Target, the single-stranded DNA-binding protein of Salinibacter ruber: MPNRSINRNTFIGNLGDTPELTRVSENSVVCNFPLALDDSYEKNGETVEQTVWVEIEAWGKLGEICEQYLDRGSQVYIEGKLVSSTWEDEHGQTRKDLSVRAQEVQFLDSPGDAGGDGAMRQSDPAPEPTSQASGGQDDTFEPDDDLPF

Starting design, a 73-residue minibinder: SIARTVERIERRLDRGEPVDLERAIALGERYLKMVGKHMDYAGPSDESERLKARLVRLTKRLKAKLARERHHQ

Predicted complex (target, then binder):
Amino acid sequence: MPNRSINRNTFIGNLGDTPELTRVSENSVVCNFPLALDDSYEKNGETVEQTVWVEIEAWGKLGEICEQYLDRGSQVYIEGKLVSSTWEDEHGQTRKDLSVRAQEVQFLDSPGDAGGDGAMRQSDPAPEPTSQASGGQDDTFEPDDDLPF
Amino acid sequence: SIARTVERIERRLDRGEPVDLERAIALGERYLKMVGKHMDYAGPSDESERLKARLVRLTKRLKAKLARERHHQ
Repeated sequence: MPNRSINRNTFIGNLGDTPELTRVSENSVVCNFPLALDDSYEKNGETVEQTVWVEIEAWGKLGEICEQYLDRGSQVYIEGKLVSSTWEDEHGQTRKDLSVRAQEVQFLDSPGDAGGDGAMRQSDPAPEPTSQASGGQDDTFEPDDDLPF
Repeated sequence: SIARTVERIERRLDRGEPVDLERAIALGERYLKMVGKHMDYAGPSDESERLKARLVRLTKRLKAKLARERHHQ
């Protein structure tokens, strides 16, 4: 009989930084952002401020939607599963981290307050195609913000 | 894409053109993490293994260059 685990996590929190979309292969994109979870409490009449940080990864169209609509400080509801990843660094050492792979993201902010209709369960955004002619090079350059040159 | 960005950094290094080495190293480490996550998500492939090896070589190259420049002040 197979062992079954429950690995479903839900959060409401605020983005700690601008979401970053990265194309990892021809058919795969991922959006990453840190999510701040308020864990403050009172002790002796004073507020003790405490934040739990969770790294979120959103793949495919969900990731594209996240990058398109979210910004630093945006409040979201997230359902996802905890994933552990291992990789080898340039020295051959195994590195590990934990993150949450989002399965649903609901946008709890809208400009000007009301809005609450930003829930994205399995909707397809209509991406705005931007075609740029590159004089002298044949690559389609996706705008990444922080090229190191 | 990761592959295109890596290629552009390599070409600039080969031509002696300026590269922000600290940012390039940080980017390379981030890309190694992302490629690893992709291999976990979608399974390893010849493409992803080659990209991983290319990133390891690039990051080592960048760190060596940074160390040299710090000696020359």

The site spans a set of target strands, a loop carrying Glu90 and His91, and the acidic tail ending in Leu147, Pro148 and Phe149. The binder's helix 2 lies along the strands, helix 3 meets the loop, and the tail rests against helices 1 and 2. All structures and binding outcomes here are computational estimates, and none has been measured. Each design adds swaps to the current lead, which is initially the starting design.

The p.Tyr31Leu and p.Glu47Pro design is predicted to reduce binding relative to the current lead. Beforehand, Tyr31 in helix 2 only grazes the target's Thr22, and Glu47 in helix 3 its Ser25. The variant has no reliable pose. Proline may disturb helix 3, but either swap could be responsible.

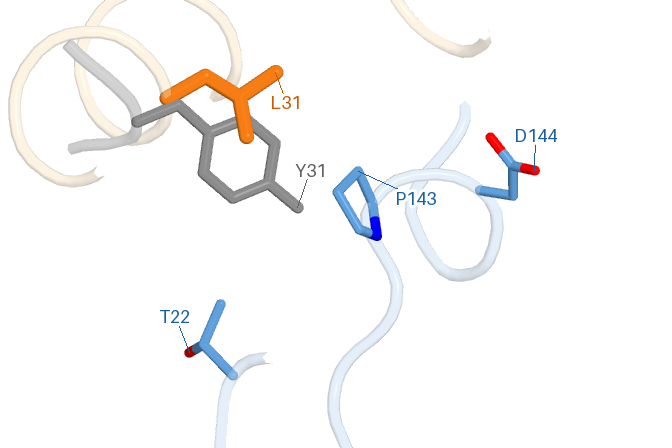
The p.Tyr31Leu swap near Thr22, Pro143 and Asp144, with the old side chain gray, the new one orange and target residues blue. Here and below, any dashes link polar atoms that lie close in one sampled model; some don't hold up in repeat predictions, and the text doesn't count them.

For p.Leu32Ile with p.Lys33Arg, both in helix 2, the computed result is parity with the current lead. Arginine keeps lysine's packing on the target's Trp87 and salt bridge to its Asp97, suggesting that either long, positive side chain serves. Position 32 goes from marginal contact to none that persists, and a few contacts with the target's tail and Glu90 loop drop away. The lead is unchanged.

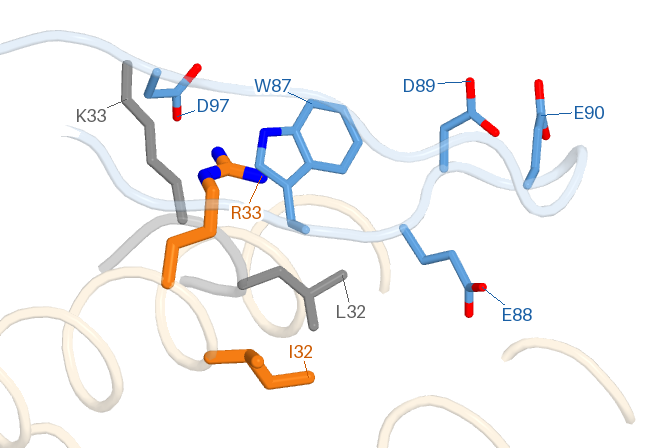
The p.Lys33Arg and p.Leu32Ile swaps beside target Trp87, Glu88, Glu90 and Asp97.

With p.Glu29Arg, predicted binding holds steady. This helix 2 swap turns a like-charge approach to the target's Glu90 into a salt bridge. The binder's Leu32 and Lys63 gain contacts with that loop, but its Lys60 loses hold of Glu90, so gains and losses may cancel. Glu29 stays.

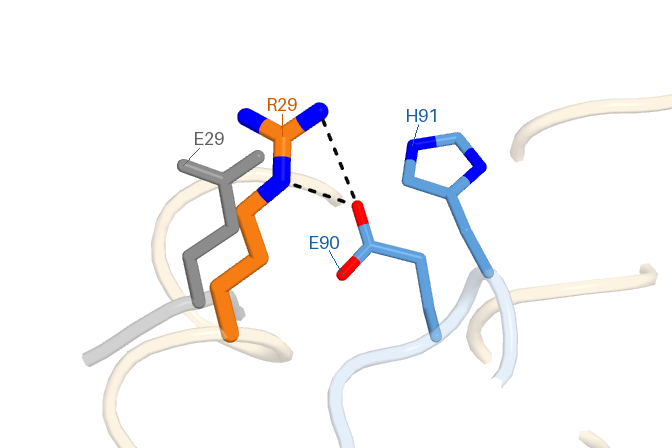
The p.Glu29Arg swap beside target Glu90 and His91.

Modelled binding for p.Val35Met with p.Tyr41His seems weaker than for the current lead. In helix 2, Val35 hardly reaches the target's Val24, while Tyr41 packs against its Trp59 and Arg101. Histidine's smaller ring may cover that pair less well, although the variant has no dependable pose and methionine could also be at fault.

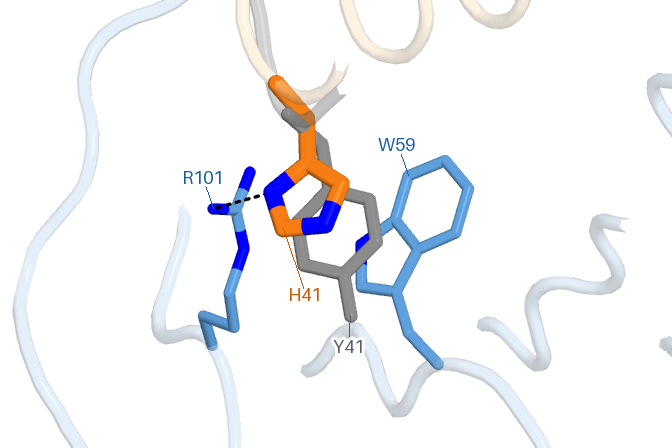
The p.Tyr41His swap beside target Trp59 and Arg101.

Combining p.Ser1Leu and p.Ile9Arg is expected to reduce binding sharply. The binder's N-terminal Ser1 rests on the target's Arg23, and Ile9 in helix 1 packs against its Pro148 and Phe149. No convincing pose emerges after the swaps. A charge in this hydrophobic contact is a plausible cause, though the two swaps are not separated.

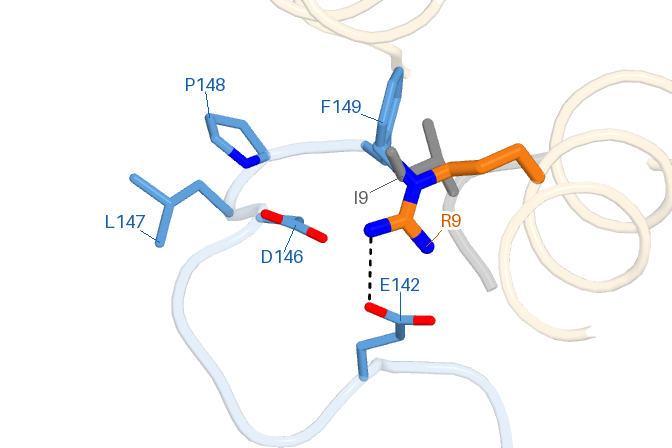
The p.Ile9Arg swap near target Leu147, Pro148 and Phe149.

For p.Val19Leu with p.Val56Ile, the prediction is parity with the current lead, which stays in place. Leucine in the binder's first connecting loop turns a glancing contact into packing on the target's Phe149, and isoleucine in helix 3 packs on its Glu90 as valine does. The tail seems mainly to trade partners, with Phe149 leaving the binder's Arg8 and Arg12 for its Asp20 and Arg23.

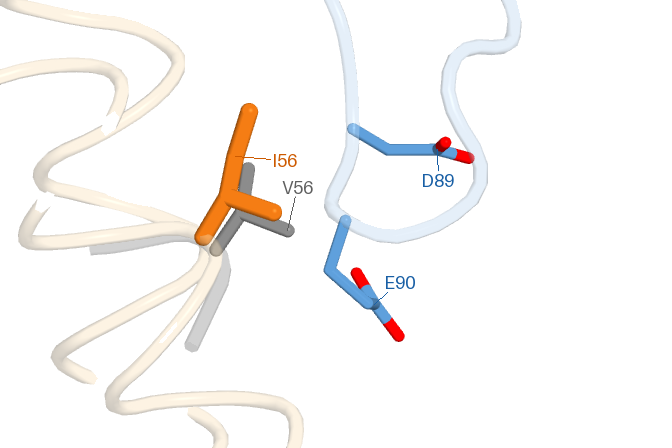
The p.Val56Ile swap beside target Asp89 and Glu90.

With p.Asp40Tyr, predicted binding deteriorates. Asp40 in helix 2 only brushes the target's Ser84, Ser85 and Thr86, yet the tyrosine variant cannot be placed with confidence. A bulky ring may be a poor match for this small polar patch.

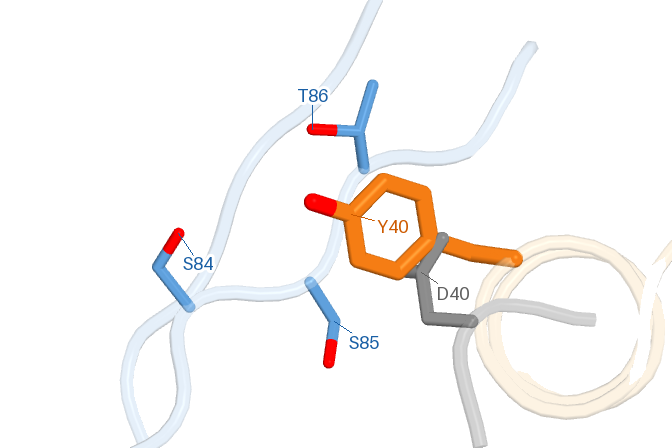
The p.Asp40Tyr swap beside target Ser84, Ser85 and Thr86.

Computed binding for p.Arg23Pro with p.Lys37Leu seems weaker than for the current lead, and the pose is uncertain. The binder's Arg23 hydrogen-bonds to the target's tail backbone, while Lys37 forms a salt bridge with the target's Glu57 and a hydrogen bond with its Ser99. Neither new side chain can make such bonds, and proline may also distort helix 2, so either swap could explain the loss.

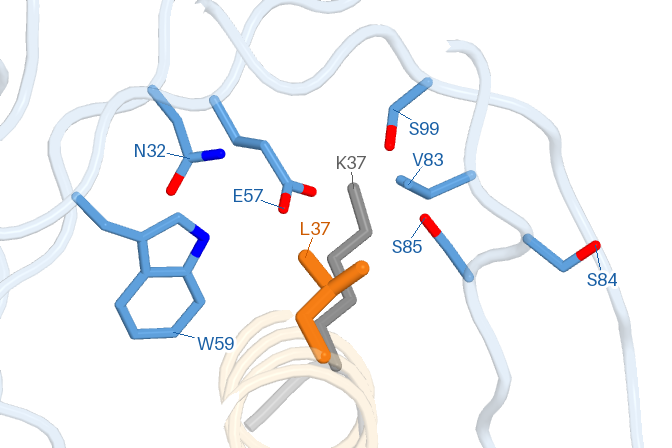
The p.Lys37Leu swap near target Glu57, Trp59, Ser85 and Ser99.

Together, p.His38Phe and p.Lys60Arg are predicted to improve binding. Phenylalanine in helix 2 gives up histidine's hydrogen bond to the target's Ser28, keeps the packing on Val24, Ser28 and Trp59, and adds Ser25. A nonpolar ring plausibly suits the valine and tryptophan better. Arginine in helix 3 retains lysine's packing and backbone hydrogen bond at the target's Glu90. Neither swap is tested alone, and both enter the current lead.

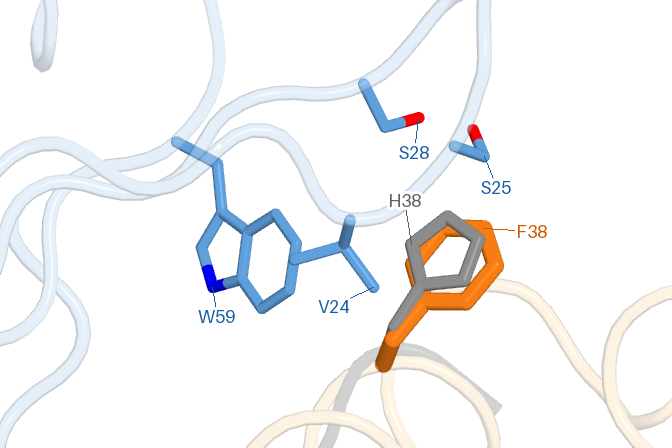
The p.His38Phe swap among target Val24, Ser25, Ser28 and Trp59.

For p.Asp40His, the computed result is a loss relative to the current lead. Histidine packs on the target's Ser84 and Ser85 and hydrogen-bonds to the Ser84 backbone, where aspartate makes only light contact. These added contacts do not explain the loss. Like tyrosine, histidine is larger than aspartate and lacks its negative charge, and either difference might matter.

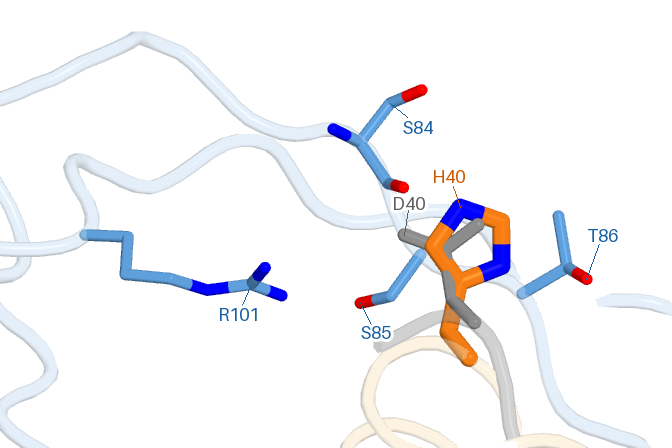
The p.Asp40His swap near target Ser84, Ser85 and Arg101.

With p.Glu29His, modelled binding holds steady, and the swap is not kept. Histidine replaces the like-charge pairing with a hydrogen bond and packing against the target's Glu90. Since glutamate, arginine and histidine fare alike, charge at this binder position appears to matter little.

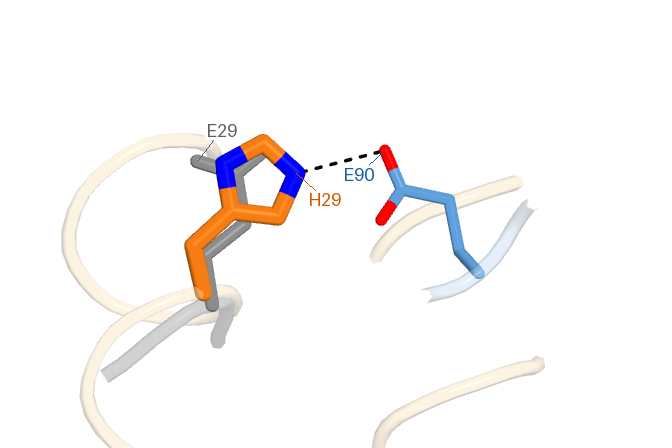
The p.Glu29His swap beside target Glu90.

Predicted binding for p.Met34Ile seems stronger than for the current lead, and the swap is carried forward. Both side chains pack from helix 2 onto the target's Thr22, and the binder's Phe38 loses its touch on Ser25, so the contacts offer no clear explanation. The branched, less flexible isoleucine may fit the strand surface more snugly.

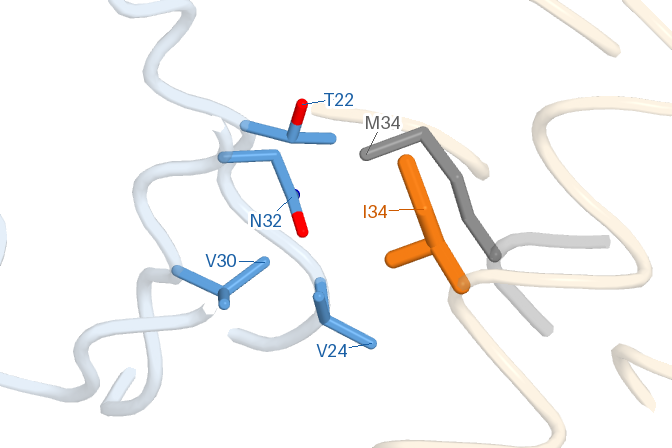
The p.Met34Ile swap near target Thr22, Val24, Val30 and Asn32.

The pair p.Gly36Ala and p.Arg54Ser is expected to improve binding, and both swaps join the current lead. Glycine has no lasting target contact, whereas alanine's methyl group packs on the target's Trp87 and may also steady helix 2. Position 54 in helix 3 has no stable contact before or after. Alanine offers the more visible explanation, but its share is not isolated.

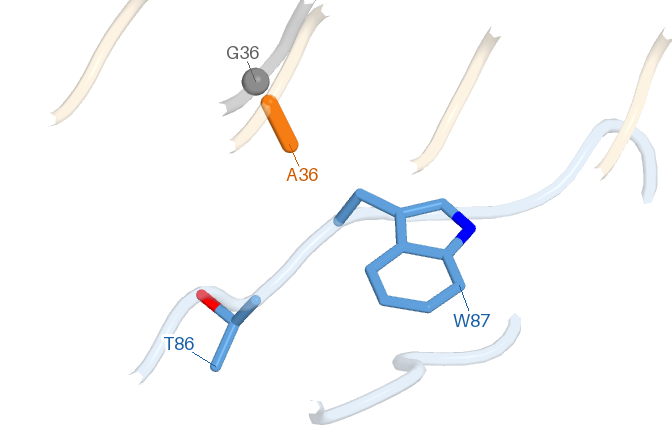
The p.Gly36Ala swap beside target Thr86 and Trp87.

For p.Asp40Gln with p.Leu51Tyr, the prediction is a loss against the current lead. In that lead, Asp40 hydrogen-bonds to the target's Ser85, while glutamine only skims Ser84, Ser85 and Arg101. Tyrosine in helix 3 trades leucine's faint contact with the target's Val24 for packing on Ser25. The result fits a preference for a short acidic residue at position 40, though tyrosine may contribute.

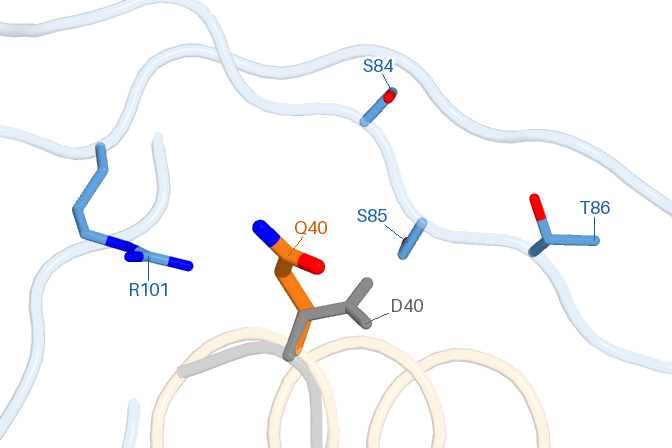
The p.Asp40Gln swap near target Ser84, Ser85 and Arg101.

With p.Lys63Glu, computed binding improves, and the swap enters the current lead. This helix 3 position keeps its packing on the target's Glu90 and hydrogen bond to His91, but a salt bridge with Glu90 becomes a like-charge pairing. Local contacts therefore do not account for the gain. Farther off, the binder's Lys37 gains packing on the target's Asp97 and a hydrogen bond to Ser99, which may reflect better seating of helix 2.

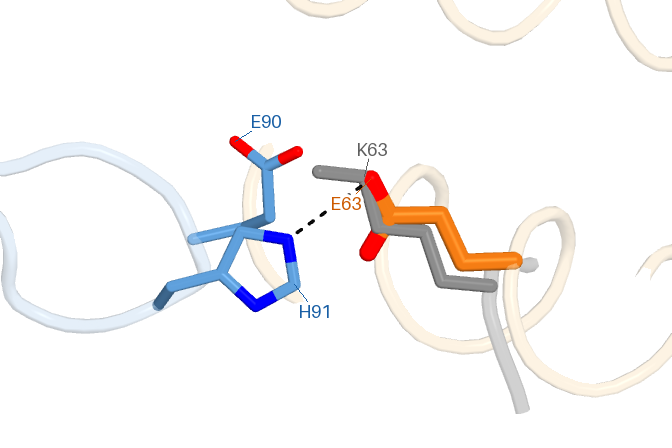
The p.Lys63Glu swap beside target Glu90 and His91.

Modelled binding for p.Arg23Trp with p.Ala42Pro seems far weaker than for the current lead. Tryptophan packs on the target's Leu147, Pro148 and Phe149 but loses arginine's hydrogen bond to the Leu147 backbone, and the binder's Arg8 and Ile9 lose tail contacts. Proline gives up alanine's faint contact with the target's Pro127 and may strain the end of helix 2. Either swap could drive the drop.

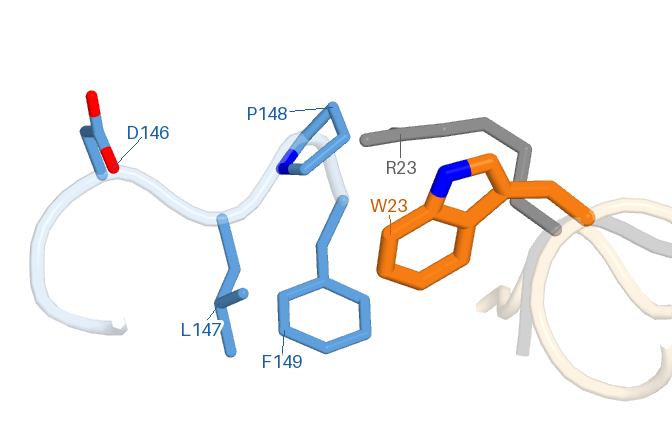
The p.Arg23Trp swap beside target Asp146, Leu147, Pro148 and Phe149.

On its own, p.Phe38Val is predicted to reduce binding greatly. Valine still touches the target's Val24, Ser28 and Trp59 but no longer reaches Ser25, and the binder's Ser1 and Lys37 each lose a packing partner. Both histidine and phenylalanine offer a broad ring here, so valine probably leaves the space underfilled.

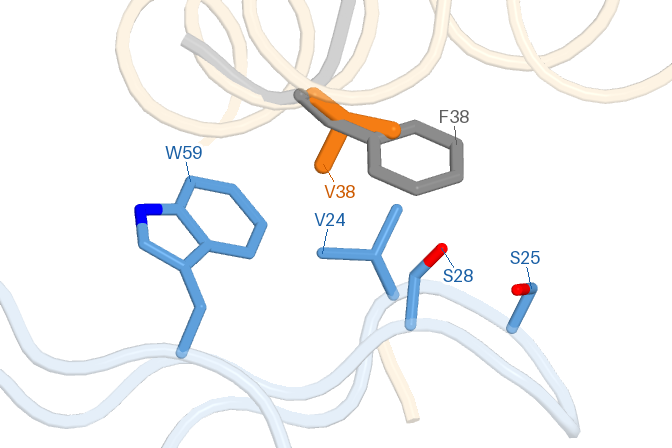
The p.Phe38Val swap among target Val24, Ser25, Ser28 and Trp59.

The best design carries p.Met34Ile, p.Gly36Ala, p.His38Phe, p.Arg54Ser, p.Lys60Arg and p.Lys63Glu. It has a confidently modelled interface and is predicted to bind far better than the starting design.

Final sequence: SIARTVERIERRLDRGEPVDLERAIALGERYLKIVAKFMDYAGPSDESERLKASLVRLTRRLEAKLARERHHQ

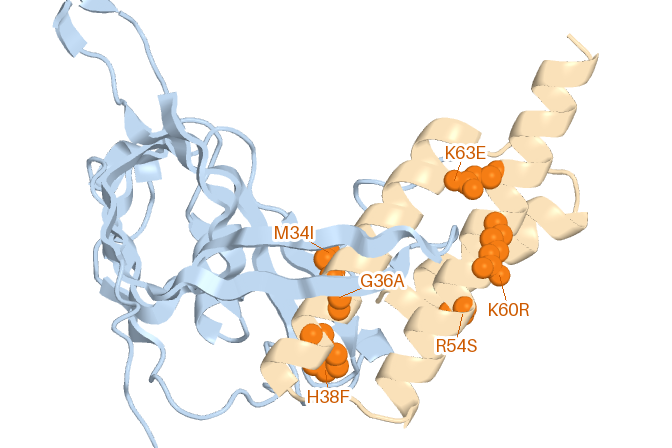
The whole final complex, with the target pale blue, the binder pale orange and side chains that differ from the start as orange spheres.

On the target's strands, the predictions favor close nonpolar packing from helix 2. The clearest cases are a large aromatic side chain at binder position 38, against the target's Val24 and Trp59, and isoleucine over methionine at 34, against its Thr22. The best design also sets Ala36 on the target's Trp87 and Tyr41 on its Trp59 and Arg101. Around this packing, the models favor keeping a positive residue at 33 for the target's Asp97, Lys37 for its Glu57 and Ser99, and the short, acidic Asp40 beside its Ser85.

At the target's tail, the predictions favor retaining the binder's hydrophobic Ile9 against Pro148 and Phe149 and its Arg23 as a hydrogen-bond donor to the backbone, although both are changed only in paired swaps. Helix 3 packs on the target's Glu90 through positions 56, 59, 60 and 63, but adding opposite charge there is not rewarded: a salt bridge from 29 brings no predicted gain, and glutamate outperforms lysine at 63. The predictions argue against shrinking position 38, against larger neutral residues at 40 and, less certainly because other swaps accompany them, against prolines in the helices.